# Nanobody design against a RimJ/RimL-family N-acetyltransferase: a walk through the mutations

Our target is a protein N-acetyltransferase of the RimJ/RimL family from Nonomuraea, possibly one domain of it: MSTRRLELRPAGLSDLGVLVQHWNDPQVRRYLFDDREVSPKLAETLLRDSEADFARHGYGLWKVVKDDVLIGVCGLRRRGEERVEILYSLDPGHWGAGLAAEAAEAVLGAGRRARLTEVLIETDDGNLASHRLADRLGAVFEGAADGRRRYTLTL

The starting binder is a nanobody, numbered straight along its chain: QVQLVESGGGLVQAGGSLRLSCAASGFTSRINLMGWYRQAPGKEREFVAAIITVIGETYYADSVKGRFTISRDNAKNTVYLQMNSLKPEDTAVYYCAVNPELFRRMRPDNIYWGQGTQVTVSS

Modelled complex:
Amino acid sequence: MSTRRLELRPAGLSDLGVLVQHWNDPQVRRYLFDDREVSPKLAETLLRDSEADFARHGYGLWKVVKDDVLIGVCGLRRRGEERVEILYSLDPGHWGAGLAAEAAEAVLGAGRRARLTEVLIETDDGNLASHRLADRLGAVFEGAADGRRRYTLTL
Amino acid sequence: QVQLVESGGGLVQAGGSLRLSCAASGFTSRINLMGWYRQAPGKEREFVAAIITVIGETYYADSVKGRFTISRDNAKNTVYLQMNSLKPEDTAVYYCAVNPELFRRMRPDNIYWGQGTQVTVSS
Repeated sequence: MSTRRLELRPAGLSDLGVLVQHWNDPQVRRYLFDDREVSPKLAETLLRDSEADFARHGYGLWKVVKDDVLIGVCGLRRRGEERVEILYSLDPGHWGAGLAAEAAEAVLGAGRRARLTEVLIETDDGNLASHRLADRLGAVFEGAADGRRRYTLTL
Repeated sequence: QVQLVESGGGLVQAGGSLRLSCAASGFTSRINLMGWYRQAPGKEREFVAAIITVIGETYYADSVKGRFTISRDNAKNTVYLQMNSLKPEDTAVYYCAVNPELFRRMRPDNIYWGQGTQVTVSS
């Protein structure tokens, strides 16, 4: 998938080393992994699950590429038995330029093509950029617990 | 229907040991994270230990590190909590917890909880 500034391609095992570094960035890991270390084995599991999701559903984790550089991840994954969650993380040097929103819109387009009718957004209370993204996308606030906020977005 | 069956609780003297088990059934997708929480009377439920079942990585609360060991039997979808050197402060209802998520904390809204098993440590 291509956007104005970004290329989105399925993340694969060839991206393992870069994604381990990206996901272990303290500012990324804090919000996406609760400050827990992301081992290479965990990252490999996430990428293999994404490969299976693409094969089964036509969605998964896309690497976000700007100027031929992987700058993050944006994707859709199943959450429990009935829900699909949108996830995103960008390297901190690329925050504040609307790139997360640009990537998310492309990914939601893929979700609509896969016949999804609803997507979950979950974010930490302290992640104000993610709160603004949820509002921009027209997501409906569902509730807050344990320092996190949940939104539902109708596609 | 999802079911979590805990066993192994009971009464034990300080310094003693217990082994808890939790067998999970009825899940339609791979179980990714299994663990244990506990709740003492008048206190909030607190994290004890967890394991990422597919890769065997383990996590412990500081209060139990070195005394408790979590392990798994993936063929049975079962996790175990070996509790050694038990203290009266370990007295609580112990809850098995299953979380299908790998991206989030152990306490997302879709945690599946067992009914709990009582552990009582007398002095």

Everything I report, structures and binding outcomes alike, is computed from modelled complexes of target and binder; nothing here was measured.

1. The first design carries R104I and N110D. In the R104I, N110D variant, the binder's hold on the target is predicted to be weaker. Both positions sit in CDR3. In the starting binder, Arg104 forms salt bridges with the target's Glu85 and Glu122, while Asn110 makes only marginal contact with the target's Arg79. Ile104 packs against target Phe33 instead, and Asp110 gains salt bridges to target Arg79 and Arg83, though it also sits near the acidic Glu122. A likely reason is that isoleucine cannot replace the charge pairing of Arg104. The starting binder stays as the reference.

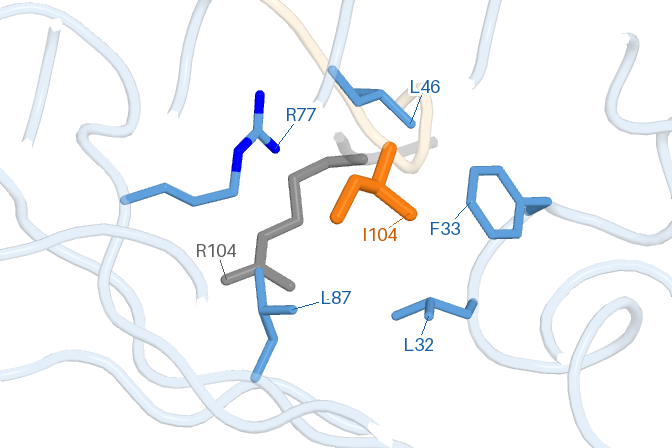
Close-up of R104I, old side chain gray and new one orange, with the target's Leu32, Phe33, Leu46, Arg77 and Leu87 in blue; the old binder is laid onto the new pose. In every panel, a dashed line is a polar contact in that particular model; the discussion ignores those that don't recur across predictions.

2. Next come I31S in CDR1 and M106F in CDR3. Under I31S and M106F, binding to the target is predicted to be better. Ile31 had no lasting contact; Ser31 hydrogen-bonds to the target's Asp49. Met106 only grazed target Asp34, whereas Phe106 packs on target Arg36. Elsewhere, binder Asp109 gains a salt bridge to target Arg79, while binder Ile52 and Ile55 lose their packing on target Leu42. Perhaps the flat aromatic ring suits the arginine better than methionine did, but the two mutations came together, so neither can take the credit. Both are carried forward, and this binder becomes the reference.

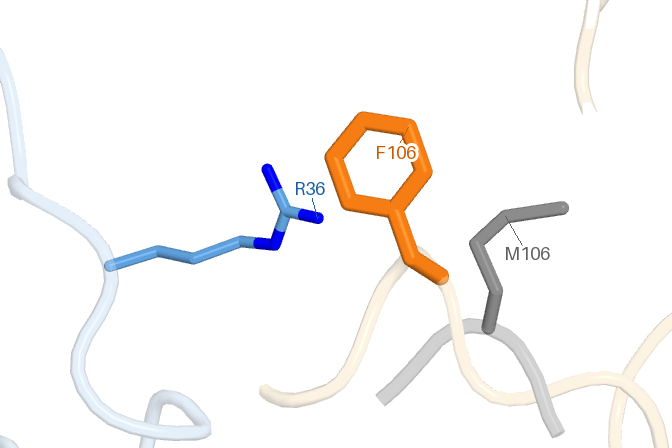
Close-up of M106F, old side chain gray and new one orange, with the target's Arg36 in blue.

3. This design adds N32L in CDR1 and N110Y in CDR3. My guess, from the model, is that N32L with N110Y strengthens binding. Position 32 has no steady target contact before or after. Asn110 hydrogen-bonds to target Arg79; Tyr110 hydrogen-bonds to both Arg79 and Arg150 of the target, and also packs on Arg79. The larger aromatic side chain plausibly helps by offering these arginines both a polar group and a ring face. Both mutations stay, and we have a new reference.

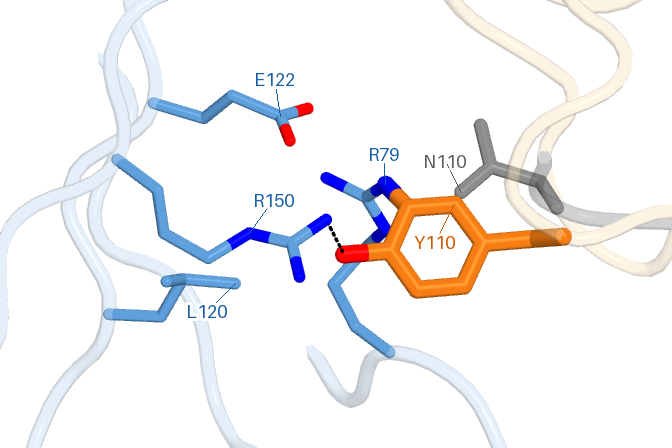
Close-up of N110Y, old side chain gray and new one orange, with the target's Arg79, Leu120, Glu122 and Arg150 in blue.

4. Now L102M and Y110E, both in CDR3. Here L102M and Y110E together are predicted to lower binding, and by a large margin. In the reference, Leu102 packs on target Leu42, and Tyr110 holds target Arg79 and Arg150 as just described. In the variant, the model cannot place either new side chain with confidence. The contacts therefore don't explain the loss; on charge alone, a glutamate near two arginines might have looked attractive. The reference is unchanged.

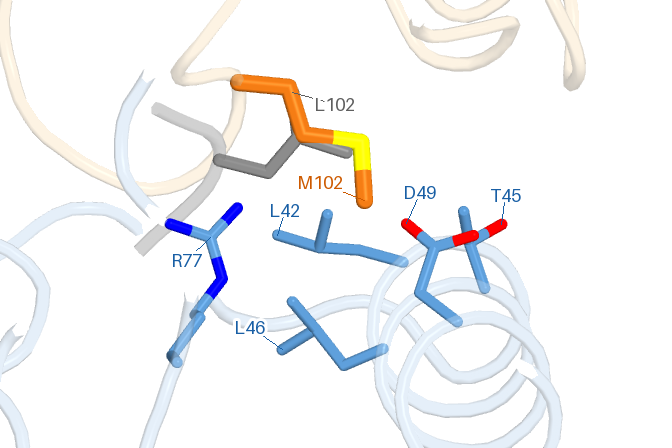
Close-up of L102M, old side chain gray and new one orange, with the target's Leu42, Thr45, Leu46, Asp49 and Arg77 in blue.

5. Mutant: F27I, F103Y; predicted classification: affinity-reducing. Residue 27, in CDR1, makes a marginal contact with the target's Glu81 either way. Phe103, in CDR3, packs against target Leu32, Phe33, Leu46, Leu61, Arg77 and Leu87. Tyr103 keeps all of these except Leu61. That is a small change on paper, and one possible reason for the loss is that tyrosine's hydroxyl adds polarity to a largely greasy pocket. The reference stands.

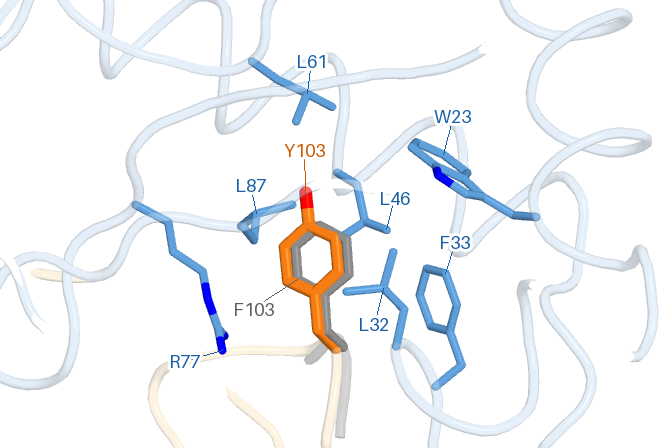
Close-up of F103Y, old side chain gray and new one orange, with the target's Trp23, Leu32, Phe33, Leu46, Leu61, Arg77 and Leu87 in blue.

6. The mutations are S31R in CDR1 and R104I in CDR3. With S31R and R104I installed, the binder is predicted to prove a far inferior binder. Ser31's hydrogen bond to target Asp49 becomes a salt bridge from Arg31, but the neighbouring binder Arg30 loses its own salt bridge to that same aspartate. Arg104 packs on target Asp34 in the reference; Ile104 makes only glancing contacts. The whole pose also shifts, bringing binder Ile52 and Ile55 onto target Leu42. It may be that one arginine merely displaces another at Asp49, with no net gain in charge pairing. We keep the reference.

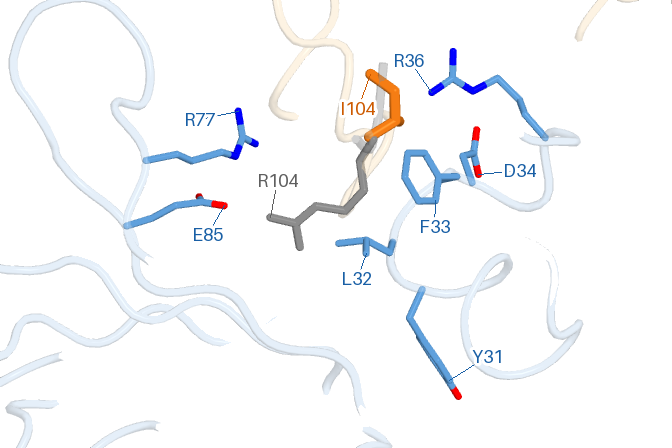
Close-up of R104I, old side chain gray and new one orange, with the target's Tyr31, Leu32, Phe33, Asp34, Arg36, Arg77 and Glu85 in blue.

7. Here we have T28R in CDR1 and L102D in CDR3. In the T28R, L102D variant, the binder's hold on the target is predicted to be much weaker. Thr28 lies at the fringe, lightly touching target Arg56, Arg78 and Glu81. Leu102 packs on target Leu42. Neither replacement is placed confidently by the model. A reasonable inference is that aspartate, short and charged, is a poor partner for a leucine. The reference remains as it was.

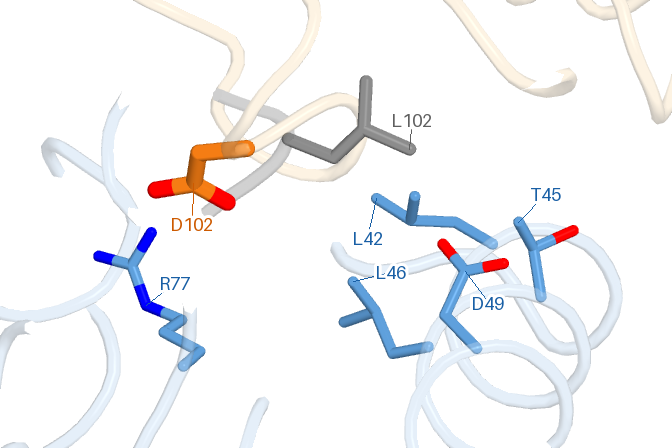
Close-up of L102D, old side chain gray and new one orange, with the target's Leu42, Thr45, Leu46, Asp49 and Arg77 in blue; the variant is laid onto the earlier design's pose.

8. Two CDR3 mutations this time, F106L and Y110G. Under F106L and Y110G, binding to the target is predicted to be far worse. Phe106 gives up its packing on target Arg36; Leu106 has a backbone hydrogen bond to target Asp34. Gly110 retains no steady contact where Tyr110 engaged target Arg79 and Arg150. Binder Arg30 and Glu101 also lose salt bridges, to target Asp49 and Arg77 respectively. Part of the cost probably lies in glycine having no side chain to meet the arginines. The reference is kept.

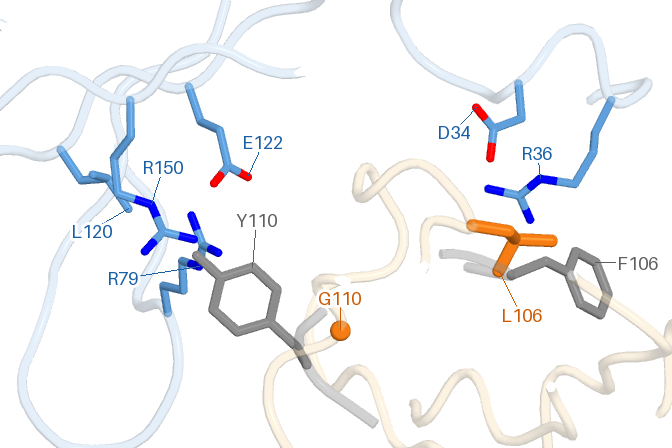
Close-up of Y110G and F106L, old side chains gray and new ones orange, with the target's Asp34, Arg36, Arg79, Leu120, Glu122 and Arg150 in blue.

9. This pair is I52Y in CDR2 and F103Y in CDR3. My guess, again from the model, is that I52Y with F103Y weakens binding severely. Ile52 makes only slight contact with target Leu42, while Phe103 fills its pocket between target Leu32, Phe33, Leu46, Leu61, Arg77 and Leu87. Neither tyrosine gets a confident placement, so the contacts can't tell us why. F103Y also lost ground beside F27I, though less heavily; whether I52Y accounts for the difference is open. No change to the reference.

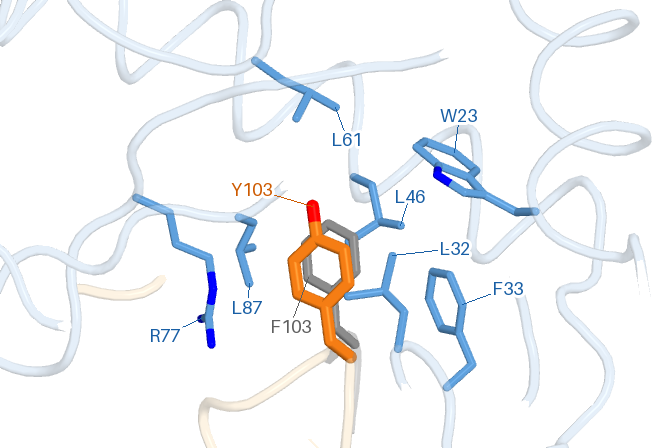
Close-up of F103Y, old side chain gray and new one orange, with the target's Trp23, Leu32, Phe33, Leu46, Leu61, Arg77 and Leu87 in blue.

10. Staying in CDR3, we take R105A and I111M. Here R105A and I111M together are predicted to raise binding. Arg105 packs on target Arg36, and its side chain hydrogen-bonds to the backbone of target Glu37. Ala105 has a backbone hydrogen bond to target Asp34 instead. Residue 111 makes no steady contact either way. Binder Ile55 now packs on target Leu42 and binder Leu102 on target Leu46, while binder Arg30 releases target Asp49. Removing one of two crowded positive charges may be what helps. Both mutations are carried forward into a new reference.

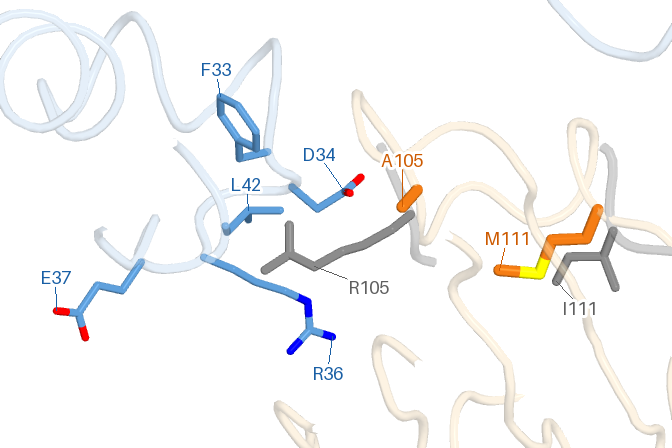
Close-up of R105A and I111M, old side chains gray and new ones orange, with the target's Phe33, Asp34, Arg36, Glu37 and Leu42 in blue.

11. Mutant: I52F, Y59R; predicted classification: strongly affinity-reducing. Both positions belong to CDR2. Phe52 packs on target Leu42, which Ile52 barely reached. Tyr59 lightly touches target Arg36 and Leu42, whereas Arg59 brings a positive charge close to Arg36. Binder Phe103 also loses its backbone hydrogen bond to target Arg79. The repulsion between arginines is a plausible contributor, though the extra packing at 52 evidently doesn't rescue the pair. The reference stays put.

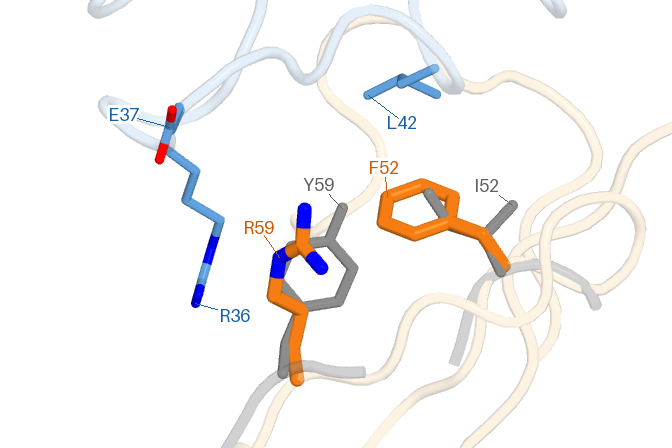
Close-up of Y59R and I52F, old side chains gray and new ones orange, with the target's Arg36, Glu37 and Leu42 in blue.

12. Back to CDR3 for F103E and R107L. With F103E and R107L installed, the binder is predicted to prove a greatly inferior binder. Phe103 in the reference packs on target Trp23 as well as the pocket residues listed before. Arg107 packs on target Arg148 despite the like charge. The model places neither replacement confidently. Glutamate's charge is probably badly suited to a pocket made mostly of hydrophobic side chains. We hold on to the reference.

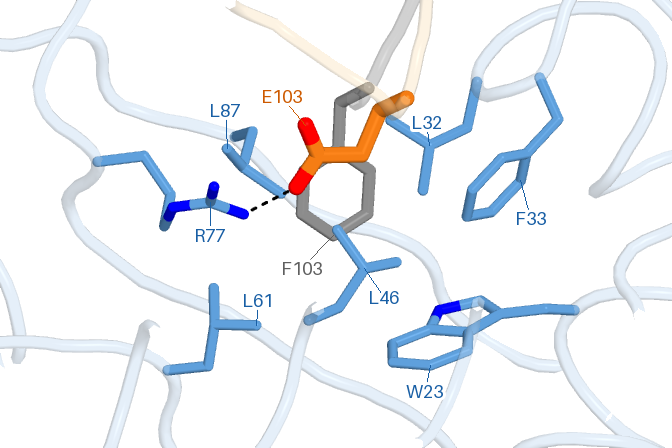
Close-up of F103E, old side chain gray and new one orange, with the target's Trp23, Leu32, Phe33, Leu46, Leu61, Arg77 and Leu87 in blue.

13. The mutations are I55L in CDR2 and Y110P in CDR3. In the I55L, Y110P variant, the binder's hold on the target is predicted to be much weaker. Leu55 keeps the packing of Ile55 on target Lys41 and Leu42. Pro110, however, has no steady contact where Tyr110 packed on target Arg79, and binder Phe103 loses its backbone hydrogen bond to that arginine. The missing aromatic ring at 110 is the likelier problem, though the pair wasn't separated. The reference doesn't move.

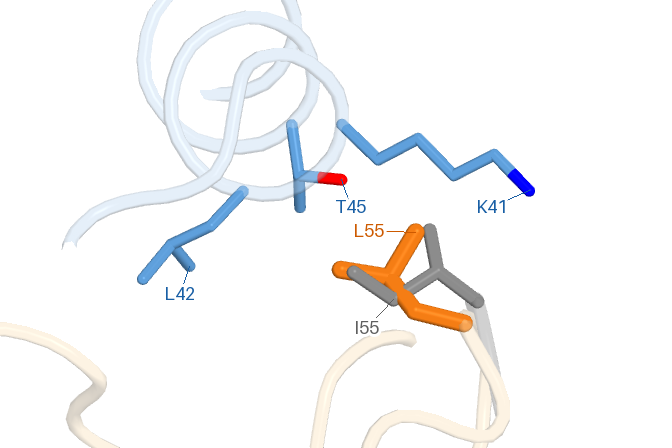
Close-up of I55L, old side chain gray and new one orange, with the target's Lys41, Leu42 and Thr45 in blue.

14. Next, R30S in CDR1 and D109E in CDR3. Under R30S and D109E, binding to the target is predicted to be essentially unaffected. Arg30 has no steady contact in this reference, and neither does Ser30. Asp109 forms a salt bridge with target Arg150; Glu109 forms one with target Arg148 instead, while sitting near the acidic Glu122 and Asp146. One acid replacing another, with a salt bridge kept, fits a neutral result. The reference is retained.

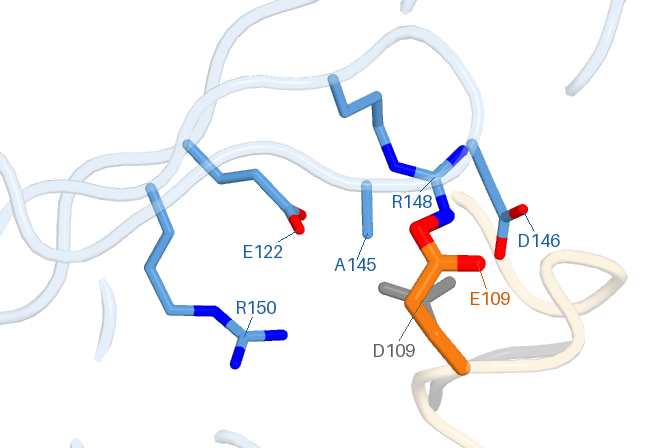
Close-up of D109E, old side chain gray and new one orange, with the target's Glu122, Ala145, Asp146, Arg148 and Arg150 in blue.

15. This design has R104Q and Y110W, both in CDR3. My guess, on the model's evidence, is that R104Q with Y110W leaves binding about unchanged. Gln104 loses the salt bridge to target Glu85, but its side chain hydrogen-bonds to target Arg77 and to the backbone of target Tyr31. The backbone pairing with target Leu32 survives. Trp110 still packs on target Arg79 and adds contacts with Leu120, Glu122 and Arg150. New polar and aromatic contacts may offset the lost charge pair. The reference is again unchanged.

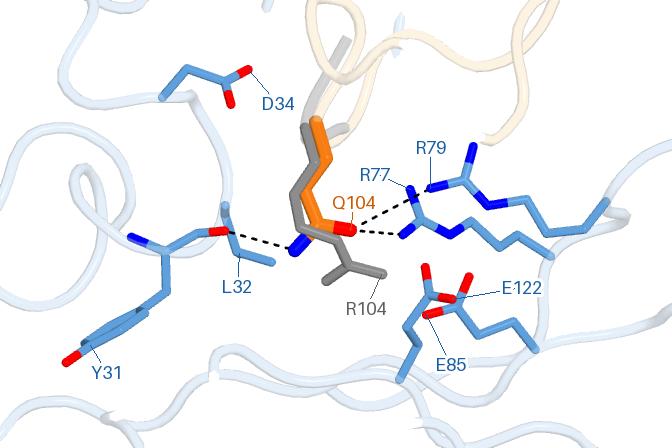
Close-up of R104Q, old side chain gray and new one orange, with the target's Tyr31, Leu32, Asp34, Arg77, Arg79, Glu85 and Glu122 in blue.

The overall best is therefore the binder from design 10, carrying I31S, N32L, R105A, M106F, N110Y and I111M, and predicted to bind far better than the start: QVQLVESGGGLVQAGGSLRLSCAASGFTSRSLLMGWYRQAPGKEREFVAAIITVIGETYYADSVKGRFTISRDNAKNTVYLQMNSLKPEDTAVYYCAVNPELFRAFRPDYMYWGQGTQVTVSS

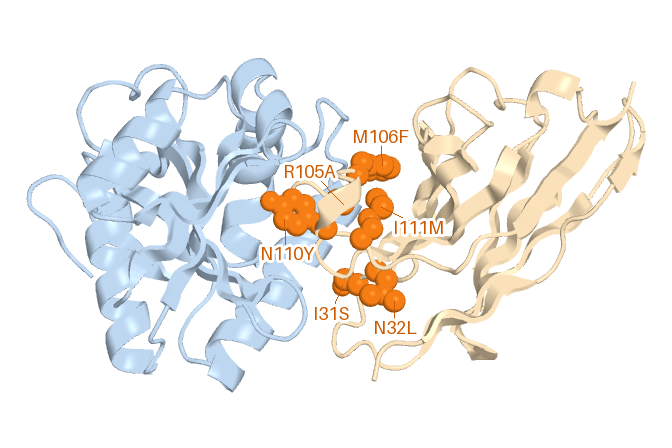
The whole final complex, target pale blue and binder pale orange, with the side chains that differ from the start shown as orange spheres.

So what does this target want from a binder? The predictions favor a CDR3-centred interface. Position 103 wants phenylalanine in the greasy pocket; tyrosine and glutamate appear only in losing pairs. Position 102 favors leucine, facing target Leu42 and Leu46. Position 110 favors a large aromatic, tyrosine or perhaps tryptophan, against target Arg79; aspartate, glutamate, glycine and proline all sit in losing pairs. At 104, arginine or glutamine looks acceptable and isoleucine doubtful. An acid at 109 suits the target's arginines, phenylalanine at 106 looks useful, and alanine at 105 seems preferable to arginine. In CDR1, serine at 31 can reach target Asp49. In CDR2, Ile55 packs on target Lys41 and Leu42, and Glu57 hydrogen-bonds to target Ser39, though position 57 was never varied. Be wary of charge at 102 or 103, of extra arginines near target Arg36, and of bulky aromatics at 52. Most of these mutations travelled in pairs, so treat each lesson as a lead to test singly.